Editing a minibinder against a Comamonas acetyltransferase

The surface this binder covers, on a GNAT family N-acetyltransferase from Comamonas, is made of two helical stretches and their neighboring loops. It mixes nonpolar isoleucine and tryptophan with polar glutamine and histidine. Every structure and binding effect described here is inferred by computation rather than observed.

The target sequence: MHVRSYRSGDEIALWQVFHGAVHQLAVNHYSQAQLDAWAPQHPDWMEWRQRIQALKPFVAVCANDLPMGYADLQTNGYIDHFFVAPQYARQGVGRLLLAHIELAARQNGLPELTADVSLNAQAFFAHFGFELQRRQTPVVRGIALSNARMRKTL

The starting binder, 81 residues long: MKYTSEELRKMYEEFVEKYIKKRGLDEDDPEIKWNLDMFLSFHDMAESFKKQGKDEDVEKVERFMANRLRELKAAVKRKQQ

Backbone model:
């Protein structure tokens, strides 16, 4: 298991990771309507490809280059996406991705990491040293999706 | 053996009818529901690429569809014990 940069062609596999993480790992924290607003069954494929191309995430892969999880780091220290495929949950994929992100952030002289963290992921981020900044309730596709801004000083 | 998206959709519908609906297996089980929904999502994606004439993208998505159908069958088998 190792981390590599995103490359063109990963987009379908990453949709599968994202959608599975939302609908299988967040199911006990959000209603079905909230999950569907977050990760729709029938996305705009062009929009998804363009989003992933813009995010340029790090991708955790197994020996066969199969994506196990992915996460990005924006130039201002914001983490927009952080998702682990359900079948690889609790196998150290999240820890590996976050360690890679922290190394990249330090190498670029970033003073902190921030993320808007879903209810189901807040314990993970807290365990790795992120602190709650504020609770918030953004609206996604007309549905309120409570989350929290969390921050880690580097 | 490679199958088209139409052939895979037919296999999917036959499997759902025979093993999920007639046997009363729980379509709301998160793993089963996810495989059911992801197959249909990929079918829709394949239809979009066909309209655009993107044959290589269609073939790539058909492999994802086949994998979702295979994983759906495996999930149903495990949950039936």
């Amino acid at each position: 298991m190792h981390v590599r940069s995103y490359r063109s062609g990963d987009e379908i596999a990453l949709w599968q990771v994202f959608h599975g993480a939302v609908h299988q790992l967040a199911v006990n924290h959000y209603s079905q309507a909230q999950l569907d607003a977050w990760a729709p069954q029938h996305p705009d494929w062009m929009e998804w490809r363009q989003r992933i191309q813009a995010l340029k995430p790090f991708v955790a892969v197994c020996a066969n280059d199969l994506p196990m999880g992915y996460a990005d780091l924006q130039t201002n220290g914001y983490i927009d996406h952080f998702f682990v495929a359900p079948q690889y949950a609790r196998q150290g994929v999240g820890r590996l991705l976050l360690a890679h992100i922290e190394l990249a952030a330090r190498q670029n002289g970033l003073p902190e990491l921030t993320a808007d963290v879903s209810l189901n992921a807040q314990a993970f981020f807290a365990h790795f040293g992120f602190e709650l900044q504020r609770r918030q309730t953004p609206v996604v596709r007309g549905i309120a999706l409570s989350n929290a801004r969390m921050r880690k000083t580097l | 053996m490679k199958y088209t998206s139409e052939e895979l959709r037919k296999m999917y519908e036959e499997f759902v009818e025979k093993y999920i609906k007639k046997r009363g297996l729980d379509e709301d089980d998160p793993e089963i529901k996810w495989n059911l929904d992801m197959f249909l999502s990929f079918h829709d994606m394949a239809e979009s690429f066909k309209k655009q004439g993107k044959d290589e993208d269609v073939e790539k998505v058909e492999r994802f569809m086949a994998n979702r159908l295979r994983e759906l069958k495996a999930a149903v088998k495990r949950k039936q014990q």

The binder meets the target with its second and third helices. Each mutant is made from the best design so far, the incumbent, and compared with it.

How does E31D/M38F/D44R rate as a change to the binder? Result: very harmful to predicted binding. In the incumbent's second helix, M38 rests against target W15 and H19, while E31 grazes target Q24 and D44 grazes target H42. The mutant cannot be placed reliably on the target. A rigid ring may fit poorly where flexible methionine sits, but any of the edits could be responsible.

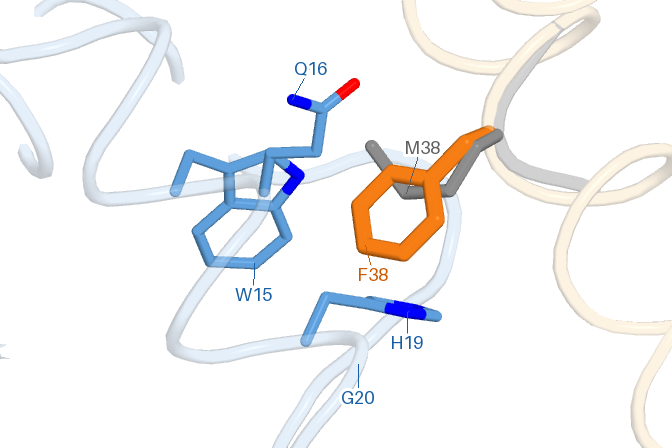
M38F laid onto the incumbent's pose near target W15, Q16, H19 and G20, with the old side chain gray, the new one orange and target residues blue. Throughout, dashed lines are the polar contacts of just the one model drawn; the description keeps to bonds found in a majority of the models.

Is binding lost with L40Q/M45W/K60W? Result: yes, predicted binding declines sharply. Binder M45 and K60 both lie against target I12, K60 also hydrogen bonds to the backbone of target G9, and L40 skims target Q41 and H42. Two tryptophans may overcrowd the area around I12, though the mutant has no dependable bound structure to show it.

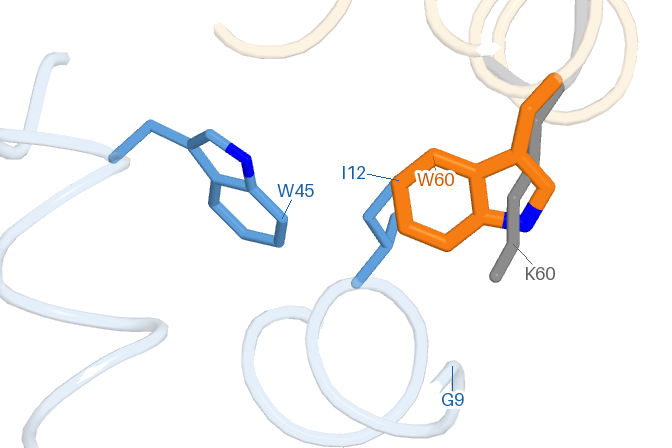
K60W laid onto the incumbent's pose, beside target G9, I12 and W45.

After D44S, does the binder hold the target more or less avidly? Result: more avidly, the prediction suggests. Aspartate at this second-helix position only brushes target H42, whereas serine nestles against target H42 and W45 and hydrogen bonds to both. Binder S41 and S48 also gain contact with target W45, and binder M45 with target W15, so the helix may settle closer in this design. D44S is carried forward.

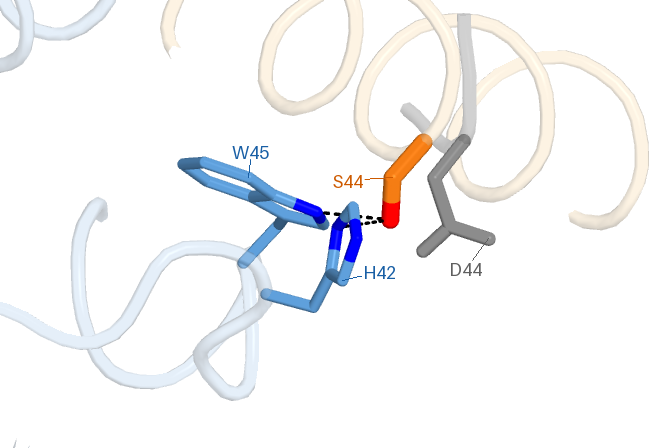
D44S with target H42 and W45.

How does L40Q rate on its own? Result: harmful, most likely. The glutamine, on the second helix, turns a glancing contact into a hydrogen bond with target Q41. Binder F49 gains contact with target W45, but S41 loses it, and S44 gives up both its bond to W45 and its packing against target H42. The new bond apparently does not repay the disturbance nearby.

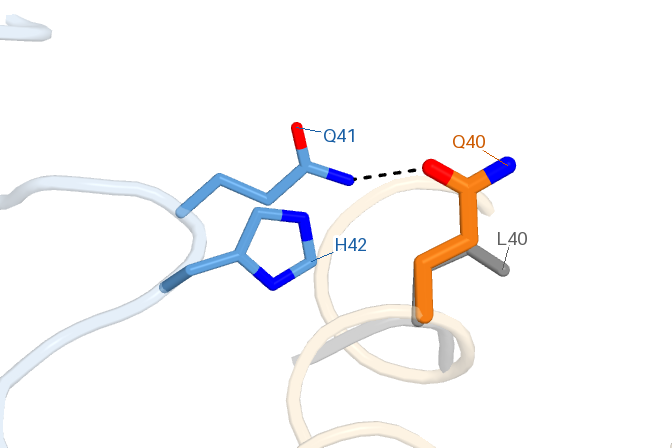
L40Q with target Q41 and H42.

Is binding lost with S48F? Result: no, it is predicted to improve. Serine, late in the second helix, touches target W45, while phenylalanine spans target W45 and M46. An aromatic ring suits these large nonpolar side chains, and covering them plausibly outweighs the contacts that binder M38, S41 and Q52 give up. S48F joins the incumbent.

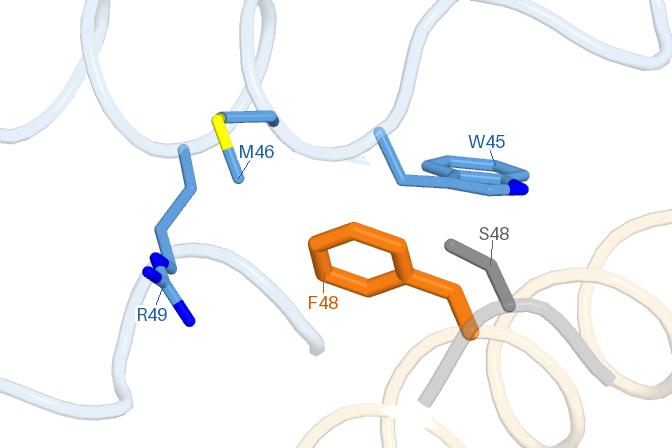
S48F with target W45, M46 and R49.

After D55E, is binding more or less avid? Result: apparently neither; modelled binding looks about the same. This third-helix position makes no lasting contact with the target as either residue, and the edit keeps the negative charge. The incumbent stays.

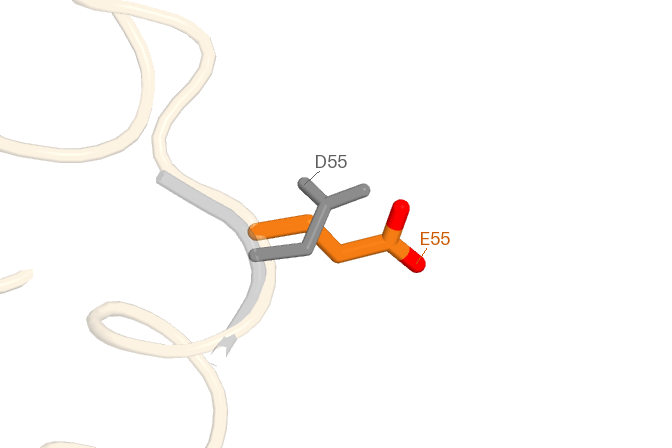
D55E, with no target residue close enough to draw.

How does E47K/F49Y/Q80L rate? Result: beneficial, according to the prediction. Only position 49, on the second helix, steadily touches the target, and tyrosine lies against target I12 and R49 just as phenylalanine does. Elsewhere, binder F48 gains contact with target R49, and binder D57 with target I12. The fit may be snugger, but no single edit can claim the credit. All three are carried forward.

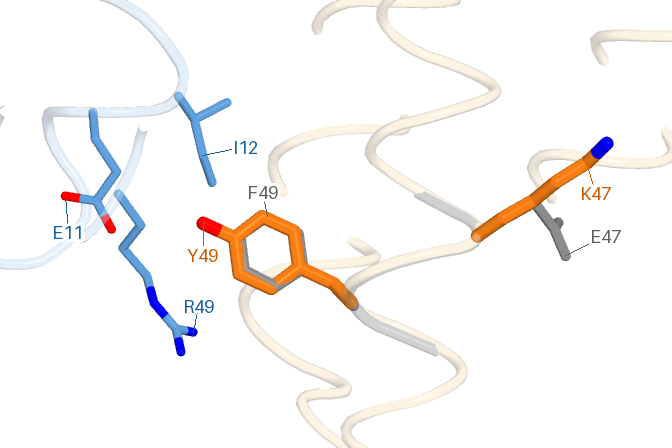
F49Y and E47K, with target E11, I12 and R49.

Does M38L/Q52L/V61A cost the binder its grip? Result: yes, computed binding falls steeply. L38 keeps methionine's partners, target Q16 and H19, but L52 loses a faint contact with target M46 and R49, and A61 hardly reaches target I12. Binder W34 and D37 also lose their hydrogen bonds to target H19 and Q41, respectively. New contacts, including a salt bridge from binder K33 to target D36, suggest a shifted binder, and they do not rescue it.

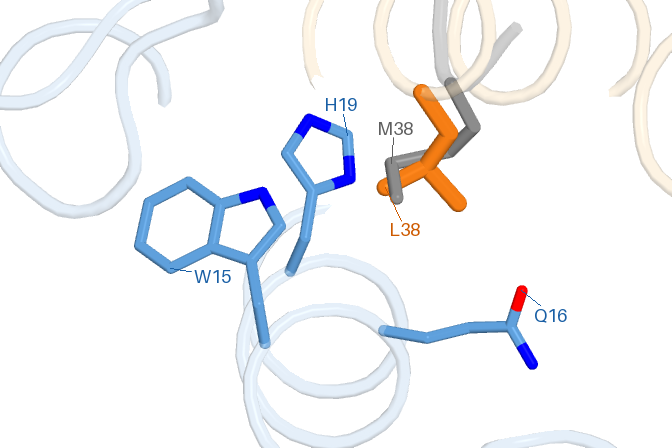
M38L with target W15, Q16 and H19.

After V58A, does the binder bind more or less avidly? Result: far less avidly, by prediction. Neither residue at this third-helix position has a steady target contact, and the only loss is binder D57's contact with target I12. That hardly explains so large a drop. Valine may support the binder's own fold.

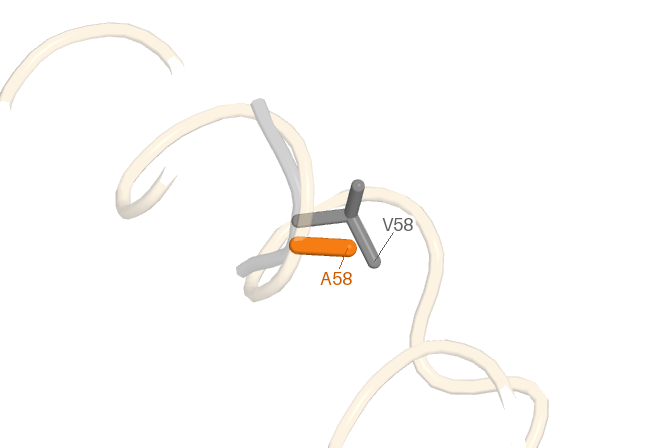
V58A, with no target residue near enough to show.

How does V61A rate by itself? Result: harmful, most likely. Valine on the third helix sits against target I12, and the shorter alanine probably leaves that nonpolar side chain less well covered. Contacts also reshuffle elsewhere: binder Y49 gains a hydrogen bond to target E11, for example, while binder S41 loses its bond to target W15.

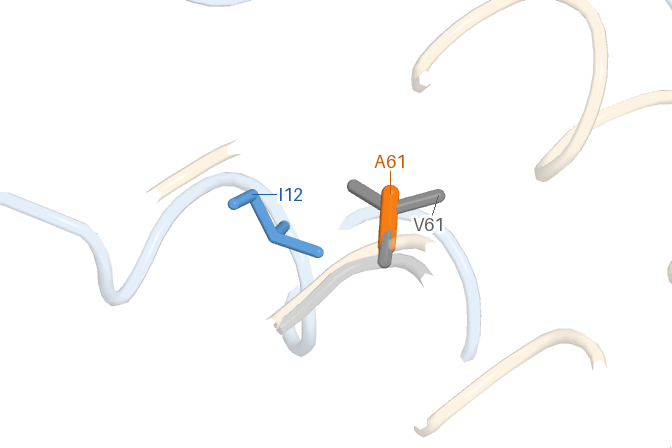
V61A with target I12.

Is binding lost with M38L alone? Result: yes, a large decline is predicted. Leucine still touches target Q16 and H19, but binder D37 loses its backbone hydrogen bond and packing with target Q41, and binder S41 no longer bonds to target W15. Methionine's slim, unbranched chain may let the second helix seat in a way that branched leucine does not.

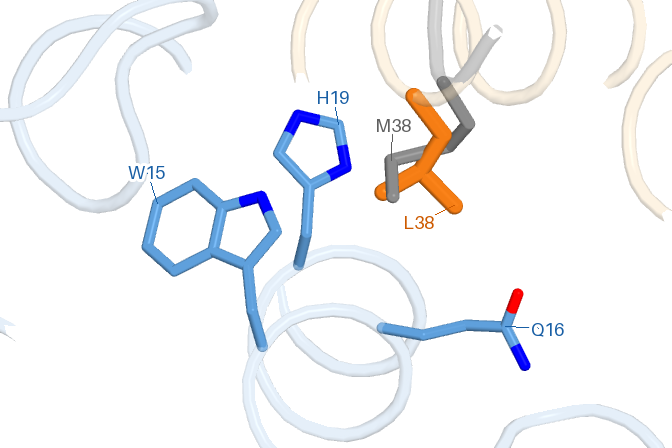
M38L as a single edit, beside target W15, Q16 and H19.

After M45F, is the target held more or less avidly? Result: much less avidly, as modelled. Binder M45 lies among target I12, W15 and W45, in the middle of the interface. With phenylalanine, no convincing bound arrangement emerges. Both residues are nonpolar, so shape is the likely problem: methionine can bend into a space that a flat ring cannot.

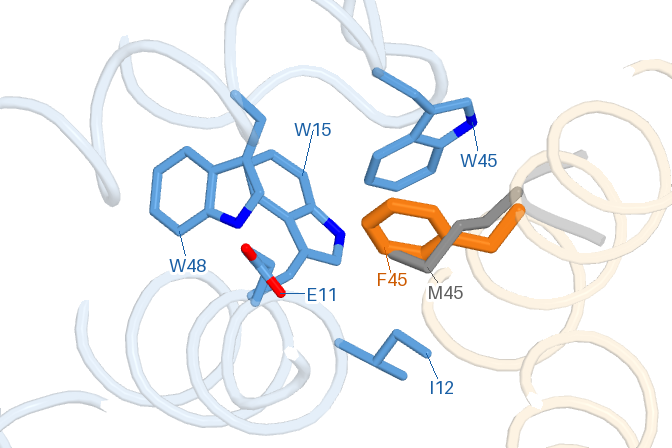
M45F among target E11, I12, W15, W45 and W48.

How does V61L rate? Result: very harmful to expected binding. Leucine adds just one carbon to the valine that meets target I12, yet the mutant's position on the target becomes uncertain. Since alanine also does worse here, the space seems closely matched to valine.

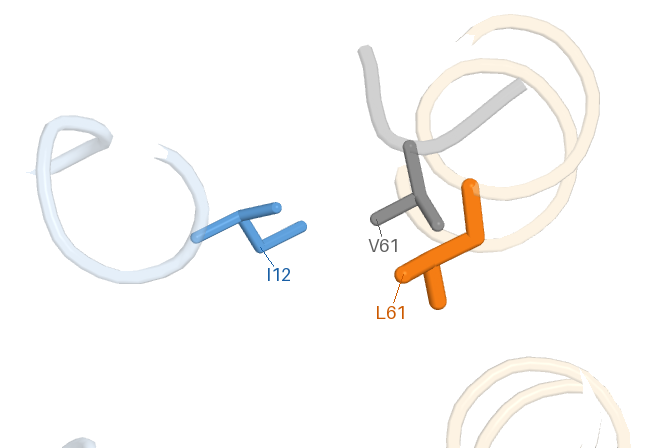
V61L with target I12.

Is binding lost with S44D, which restores the starting residue? Result: no, it is predicted to be roughly preserved. Aspartate keeps the hydrogen bond to target W45 and leans on target H42 instead of W45. Serine's earlier advantage thus seems to depend on its surroundings, which now include binder F48 and Y49. The incumbent keeps S44.

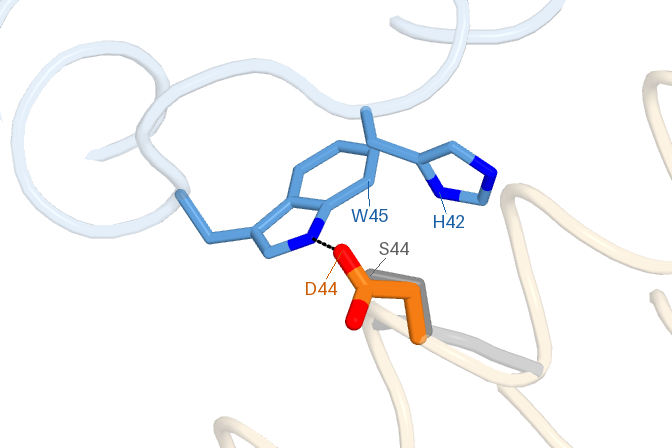
S44D with target H42 and W45.

After M45Y/Q52W/K60E, is binding more or less avid? Result: far less avid, the computation indicates. The edits put a ring in place of the central M45, enlarge Q52 at the fringe near target M46 and R49, and reverse the charge of K60 beside target I12. No trustworthy complex results. The tyrosine recalls M45F, though its share of the damage cannot be separated.

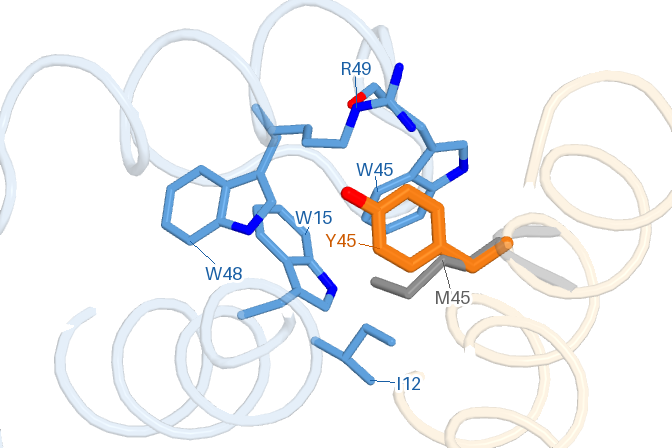
M45Y laid onto the incumbent's pose, among target I12, W15, W45, W48 and R49.

How does W34K/D37N/F64L rate? Result: severely harmful, by prediction. In the incumbent, W34 covers target Q16, G20 and Q24 and hydrogen bonds to target H19, D37 holds target Q41, and F64 covers target I12, A13 and Q16. The mutant finds no clear seat. Removing two broad aromatic surfaces is a plausible cause, but none of these edits is tested alone.

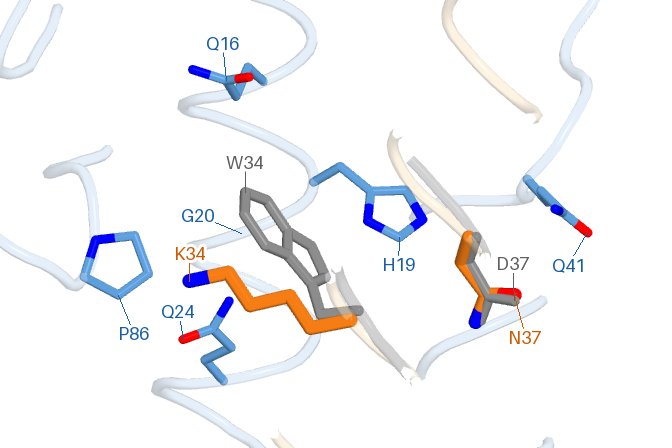
W34K and D37N laid onto the incumbent's pose, near target Q16, H19, G20, Q24 and Q41.

The best design overall is D44S/E47K/S48F/F49Y/Q80L. It is predicted to bind far better than the start, and its interface is modelled with confidence.

Its sequence: MKYTSEELRKMYEEFVEKYIKKRGLDEDDPEIKWNLDMFLSFHSMAKFYKKQGKDEDVEKVERFMANRLRELKAAVKRKLQ

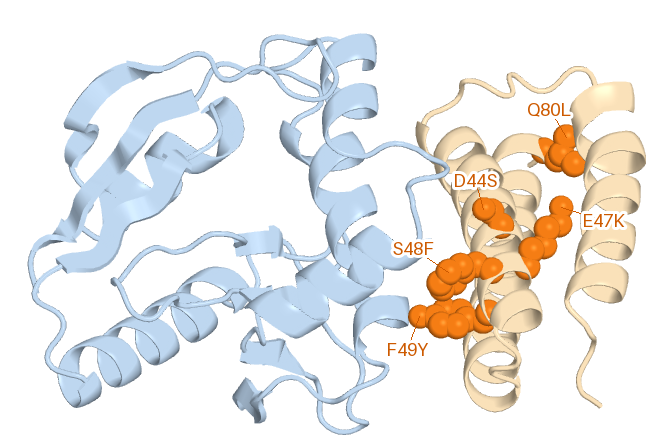
The final complex, with the target pale blue, the binder pale orange and side chains that differ from the start as orange spheres.

For this target, the predictions favor closely fitted nonpolar side chains. They prefer methionine at binder position 38, against target Q16 and H19, and at position 45, among target I12, W15 and W45, with valine at position 61 beside target I12. Phenylalanine is welcome at binder position 48, where it covers target W45, M46 and R49. Binder W34, Y49 and F64 supply further aromatic contact, though their separate contributions are untested.

Around that packing, the favored design keeps hydrogen bonds from binder D37 and S41 to target Q41, from S41 to target W15, and from R68 to target Q16. Binder position 44 bonds to target W45 and, in the final setting, accepts serine or aspartate. The predictions argue against a ring at binder position 45, leucine at 38, glutamine at 40, and either shrinking or enlarging V61. They also favor keeping binder V58, even though it has no steady contact with the target.